Client: Which surface of the target does this antibody Fv cover?

Consultant: A helical patch and neighbouring strands on a PadR-family transcriptional regulator from Acidobacteriota. None of these binders has been made or tested; structures and binding effects alike are predictions.

Client: The target sequence is: MATNESDLVQGTLDVLILKALALQELHGMGISRRIGQMTNGAFDVKPGSLFPALHRMEEAGWLTSNWGQAETNRRAKFYALTKTGRKQLRTETERWARISFAMGAALGIGQEAL

The starting design is: VH: EVQLQESGPSLVKPSQTLSLTCSVTGDSISNKMWSWIRKFPGNKLEYMGYIISNGSTGYHPSLKSRISITRDTSKNQHYLQLSSVTTEDTATYYCANDGLKYWGEGTLVTVSA VL: DIVLTQSPATLSVTPGDSVSLSCRASQSVDVLLHWYQQKSHESPRLLIKYGKVRMSGIPSRFSGSGSGTDFTLSINSVETEDFGMYFCQQDEGNLPTFGGGTKLEIK

Modelled complex:
């Protein structure tokens, strides 16, 4: 069951975007598709939240962009992580690891090997 | 931060080619989309075309046979050529960046005998 | 080509009035709709991107809403420096296109 992205805390969307771009640059709807894949369909990020976030993250210096052609031969703006963006991804990954552990303990959610 | 400035003739005779230059400072043209737009008498805006990072262009269908947008990355300039002009091409011509956030000051080009 | 129809063509108001300008697209542009202001003898100024994102330096009295085919630019309490032309522009189609504009003028 996909979660509407309006239910996300803003910082959560940013981390998902950073992770989606970790291995390759993608255009906007490619980022949304990748987030859906990474989360096994739990998140369906709509353009109305996605594009404002991409704009803000580029202004923050975490992303850069360039124009190219998508699979459809239409012009599309592709985004890539900057060095600062990769650092931010690492920082947020560590923060979320701590949050996940703490919340799992507090809520009694079982954990798993490894 | 980003600044754009159009330059070229202000008067062109019918059937000639209109040639304009956009000089860009504060950003490199090799990695962005750069656009030409014109405003007709009567305040109508027309997006004429673009050039993107790999050199590919896209043009307004009504201009496709007469327009050429090119660039020189070593000079950080991009260019508009519009051939076979008529008085209907009289307009203020603007260049702009990929988000149409930064525009040049515009240059009025009059096509008149 | 995606046609953008702006209404009204002219809007005459007194400073202090609140107004709404309409832009309707011939087919969905999702949220890829942007708003510009152009005063006499000036270049267009980008006000709003993606239907609702106000650009840095734009006064908070400007706001945008809408998605799909119907978009609105709202100006709460018009000031004298707000008079001029307003254009919408879409970024979904093969090429950007502009609406015909709305002239905001003093009553």
């Amino acid at each position: 069951m996909a979660t509407n992205e309006s239910d996300l805390v803003q910082g959560t969307l940013d981390v998902l975007i950073l992770k989606a771009l970790a291995l390759q640059e993608l255009h906007g709807m490619g980022i949304s598709r990748r987030i859906g894949q990474m989360t096994n369909g739990a998140f369906d990020v709509k353009p109305g939240s996605l594009f404002p976030a991409l704009h803000r993250m580029e202004e923050a210096g975490w992303l850069t962009s360039n124009w190219g052609q998508a699979e459809t031969n239409r012009r599309a703006k592709f985004y890539a992580l900057t060095k600062t963006g990769r650092k931010q991804l690492r920082t947020e990954t560590e923060r979320w690891a701590r949050i996940s552990f703490a919340m799992g303990a507090a809520l009694g959610i079982g954990q798993e090997a490894l | 931060e980003v600044q754009l400035q159009e330059s070229g003739p202000s008067l062109v005779k019918p059937s000639q080619t209109l040639s304009l230059t956009c000089s860009v400072t504060g950003d490199s043209i090799s990695n962005k989309m750069w656009s030409w737009i014109r405003k007709f008498p009567g305040n109508k805006l027309e997006y004429m075309g673009y050039i993107i990072s790999n050199g590919s262009t896209g043009y307004h269908p009504s201009l496709k046979s007469r327009i050429s947008i090119t660039r020189d990355t070593s000079k950080n300039q991009h260019y508009l050529q519009l051939s076979s002009v008529t008085t209907e091409d009289t307009a203020t011509y603007y260049c702009a960046n990929d988000g149409l956030k930064y525009w040049g000051e515009g240059t009025l080009v009059t096509v008149s005998a | 080509d995606i046609v953008l129809t702006q209404s009204p063509a002219t809007l005459s108001v007194t400073p202090g009035d609140s107004v709404s300008l309409s832009c309707r697209a011939s087919q969905s542009v999702d949220v890829l709709l942007h708003w510009y202001q152009q005063k006499s003898h000036e270049s267009p100024r980008l006000l709003i991107k993606y239907g609702k994102v106000r650009m840095s330096g734009i006064p908070s009295r400007f706001s945008g809403s809408g998605s799909g085919t119907d978009f609105t630019l709202s100006i709460n309490s018009v000031e004298t420096e707000d008079f001029g032309m307003y254009f919408c522009q879409q970024d979904e189609g093969n090429l950007p296109t502009f609406g015909g504009g709305t002239k905001l003028e003093i009553k």

Consultant: Numbering runs sequentially along each chain. Binder residues carry VH or VL; the rest are the target's. Initially, VH gathers around W67 on the strands, VL covers helical P47, G48, F51, P52 and H55, and both reach R75.

Client: Is VH Y50F + VH D98E + VL M55I likely to make the binder stickier?

Consultant: No, likely far less sticky. Originally, VH Y50 rests against R75, VH D98 hydrogen-bonds to W67, and VL M55 touches H55. The candidate has no reliable placement, and no single mutation can be blamed.

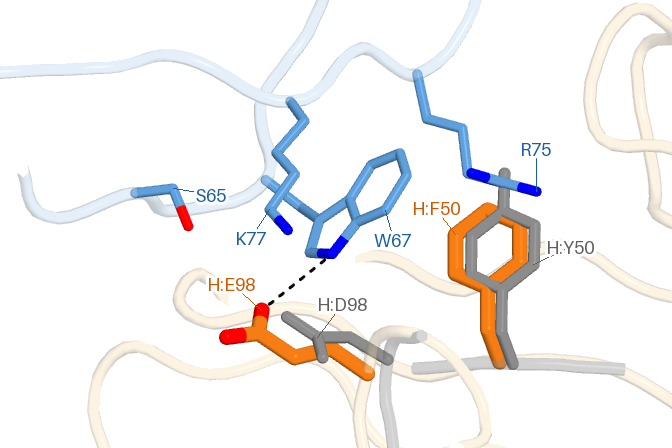
VH D98E and VH Y50F near W67, R75 and K77, with old side chains gray, new ones orange and target residues blue. Each close-up shows one of several predicted models, with close polar atoms joined by dashes; the text counts only contacts that most of the models share.

Client: Is VH D98R + VL L32Y + VL E92Q expected to gain or lose affinity?

Consultant: It is predicted to lose a great deal. It reverses a charge beside W67, enlarges the residue against F51 and neutralizes one whose backbone bonds to R74. Its new contacts are too uncertain to separate these effects.

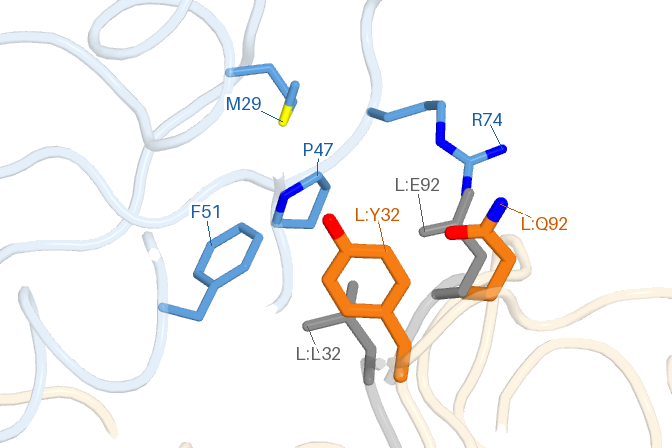
VL L32Y and VL E92Q overlaid on the earlier pose, near P47, F51 and R74.

Client: Is VL Y50Q + VL G93Q + VL P96E predicted to bind weaker or stronger?

Consultant: Much weaker, most likely. Losing the VL Y50 ring over F51, P52 and H55, or VL P96 against R75, could matter, but no dependable structure emerges to show it.

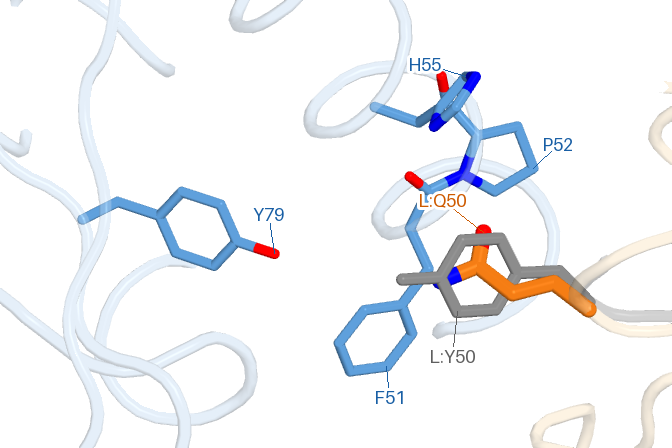
VL Y50Q overlaid on the earlier pose, near F51, P52 and H55.

Client: Is VL K52S likely to make it stickier?

Consultant: No, likely unchanged. This CDR-L2 lysine only grazes G48 and P52, and serine makes no lasting contact, so little seems at stake. Lysine stays.

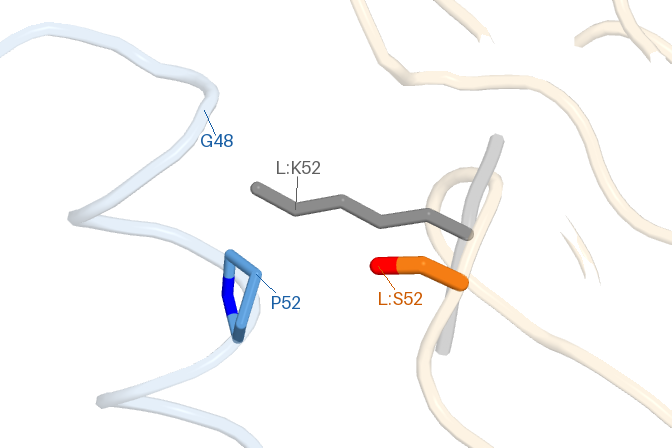
VL K52S beside G48 and P52.

Client: Is VH D98N + VL V53L + VL L95D expected to gain or lose affinity?

Consultant: It loses heavily in the prediction. The original residues meet W67, P52 and, faintly, R75, respectively. Their replacements cannot be placed with confidence, leaving the cause open. The start remains the working design.

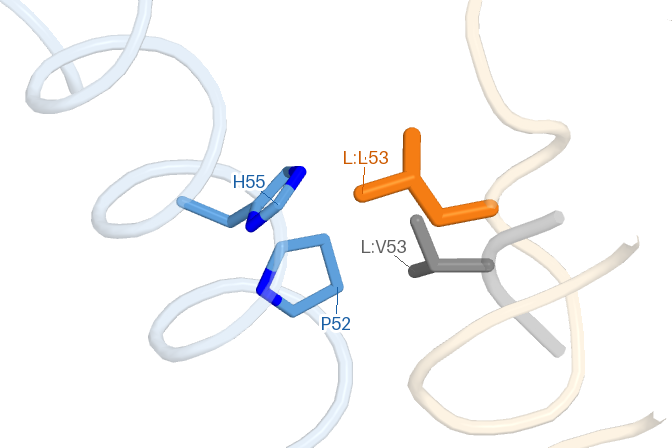
VL V53L beside P52 and H55.

Client: Is VH D98E + VH G99D + VL L32M predicted to bind weaker or stronger?

Consultant: Stronger, most likely, and it becomes the working design. In CDR-H3, VH D99 forms a salt bridge with K77 where glycine had no stable contact. VH E98 lies against W67 without the former hydrogen bond, VL M32 still covers F51, and VL D91 loses its bridge to R75. The new charge pair plausibly helps, though this candidate cannot apportion credit.

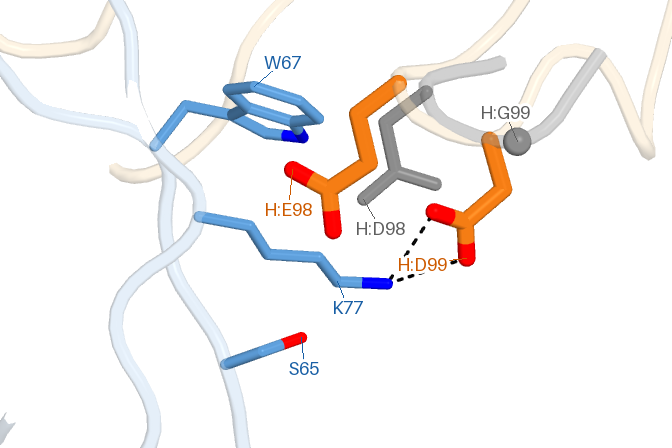
VH D98E and VH G99D near S65, W67 and K77.

Client: Is VL V53E likely to make that design stickier?

Consultant: No, likely less sticky, so valine stays. Both residues touch P52, and VH E98 even gains a hydrogen bond to W67. Perhaps stripping water from a carboxylate beside a nonpolar proline costs more than that returns.

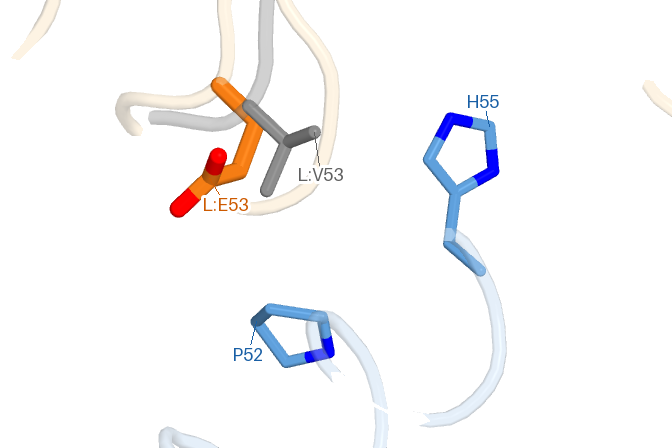
VL V53E beside P52 and H55.

Client: Is VL G93A expected to gain or lose affinity?

Consultant: Neither; predicted affinity is conserved. Either residue only brushes R74 and R75. VL N94 adds a hydrogen bond to the R75 backbone without evident benefit, and glycine stays.

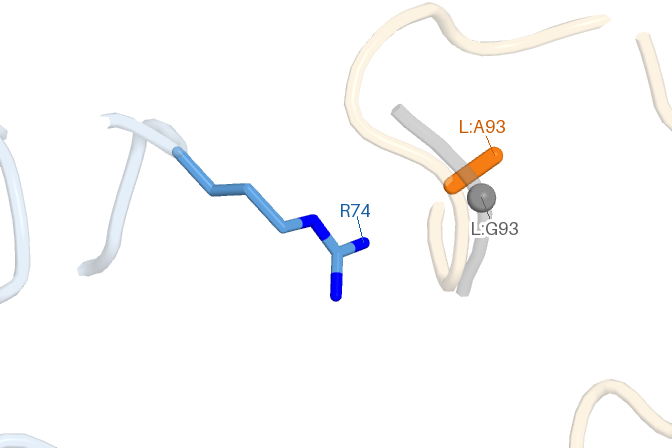
VL G93A beside R74.

Client: Is VH I52L predicted to bind weaker or stronger?

Consultant: Stronger, most likely, and it is carried forward. In the working design this CDR-H2 isoleucine meets only G68; leucine spans W67, G68 and Q69. Branching farther from the backbone seems to suit the strand. That apparently outweighs losing hydrogen bonds from VH S53 to W67 and VL N94 to R75, plus VL Y50's contact with P52.

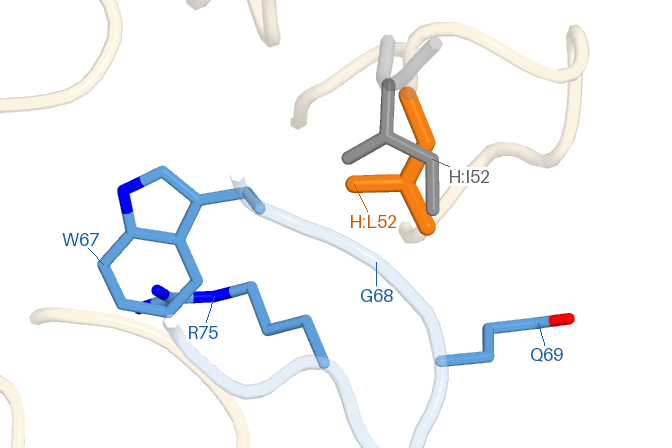
VH I52L near W67, G68, Q69 and R75.

Client: Is VL V31Y likely to make it stickier?

Consultant: No, likely far less sticky, so it is dropped. Tyrosine covers P47 and G48 as valine does, while VL D30 leaves P47 and VL K52 gains a hydrogen bond to the G48 backbone. The ring may be too bulky against this helix, though the contacts hardly explain so large a loss.

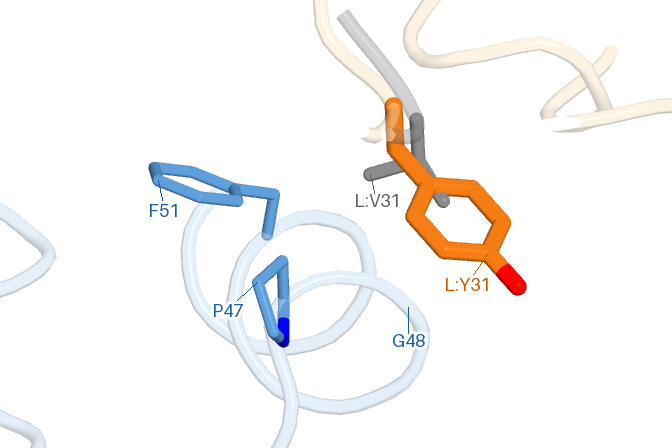
VL V31Y near P47, G48 and F51.

Client: Is VH N31S predicted to gain or lose affinity?

Consultant: Neither; affinity is expected to hold. Asparagine skims N66, whereas serine bonds to it through its own backbone. Such a bond may merely replace one to water. Asparagine stays.

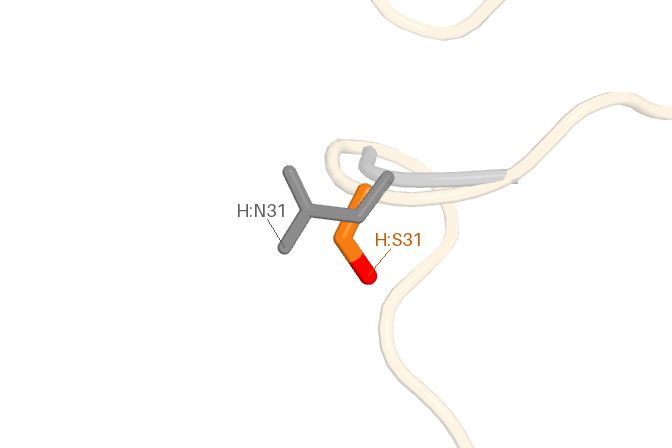
VH N31S, with no target residue close enough to draw.

Client: Is VH M33A expected to bind weaker or stronger?

Consultant: Stronger, most likely, and it joins the working design. Alanine keeps this CDR-H1 position against W67, while VH E98 now lies against R75 and forms a salt bridge with it, and VH S56 hydrogen-bonds to Q69. Trimming methionine may let these neighbours settle closer.

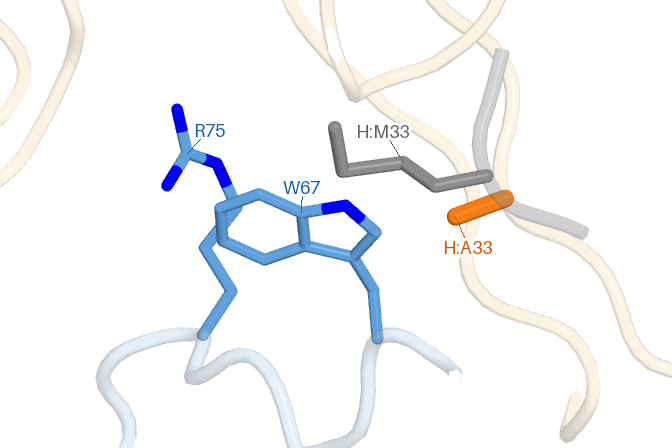
VH M33A near W67 and R75.

Client: Is VH N54Y likely to make it stickier?

Consultant: No, likely less sticky, so asparagine stays. Its faint touch on Q69 disappears with tyrosine. VL K49 also moves away from the like-charged K77, which ought to help, so the contacts leave this result unexplained.

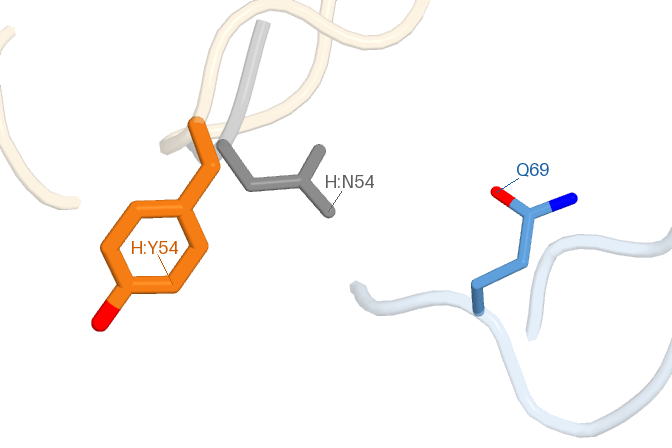
VH N54Y beside Q69.

Client: Is the reversion VH D99G expected to gain or lose affinity?

Consultant: It is predicted to lose a great deal. Aspartate here hydrogen-bonds to W67 and pairs with K77; glycine scarcely reaches W67, and the bond from VH S56 to Q69 goes too. This isolates the aspartate's value, and it stays.

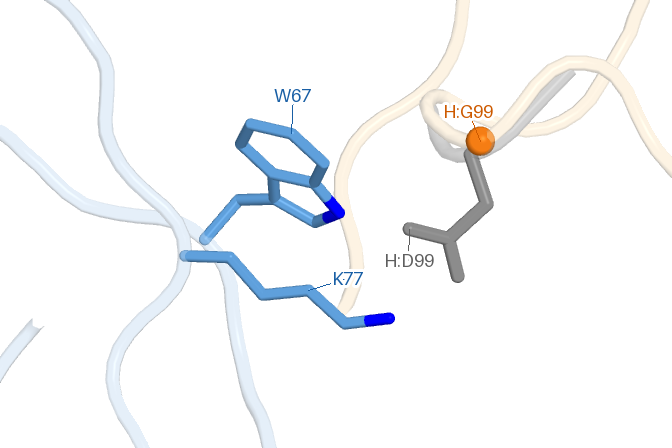
VH D99G near W67 and K77.

Client: Is VH E98N predicted to bind weaker or stronger?

Consultant: Weaker, most likely. The shorter, neutral asparagine still touches W67 but gives up both packing and the salt bridge with R75. That apparently outweighs relief of the repulsion between VL K49 and K77, so glutamate stays.

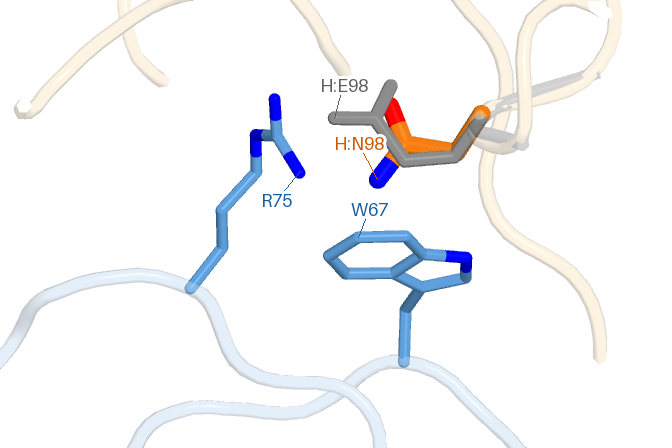
VH E98N near W67 and R75.

Client: Which design comes out best overall?

Consultant: The one carrying VH M33A + VH I52L + VH D98E + VH G99D + VL L32M. It is predicted to bind far better than the start, with a confidently modelled interface.

Its sequence is: VH: EVQLQESGPSLVKPSQTLSLTCSVTGDSISNKAWSWIRKFPGNKLEYMGYILSNGSTGYHPSLKSRISITRDTSKNQHYLQLSSVTTEDTATYYCANEDLKYWGEGTLVTVSA VL: DIVLTQSPATLSVTPGDSVSLSCRASQSVDVMLHWYQQKSHESPRLLIKYGKVRMSGIPSRFSGSGSGTDFTLSINSVETEDFGMYFCQQDEGNLPTFGGGTKLEIK

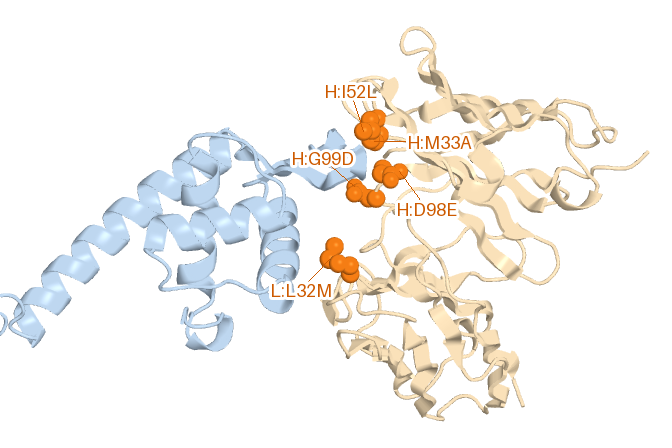
The whole final complex, with the target pale blue, the binder pale orange and side chains that differ from the start as orange spheres.

Client: What does this target want from a binder?

Consultant: On the strands, the predictions favor two CDR-H3 acids: aspartate at VH 99 for K77 and W67, and glutamate at VH 98 to reach R75. That glutamate also appears in a candidate that fares badly, so its context matters. Around W67, they favor a small alanine at VH 33 and leucine at VH 52 extending along G68 and Q69.

On the helical patch, they favor keeping compact, nonpolar valines at VL 31 against P47 and G48, and at VL 53 against P52 and H55. VL M32 and VL Y50 cover F51, though neither contribution is isolated.

They disfavor removing either CDR-H3 acid, placing glutamate at VL 53, or putting tyrosine at VL 31 or VH 54. Small substitutions at the fringe leave predicted binding about the same, even when they add a hydrogen bond.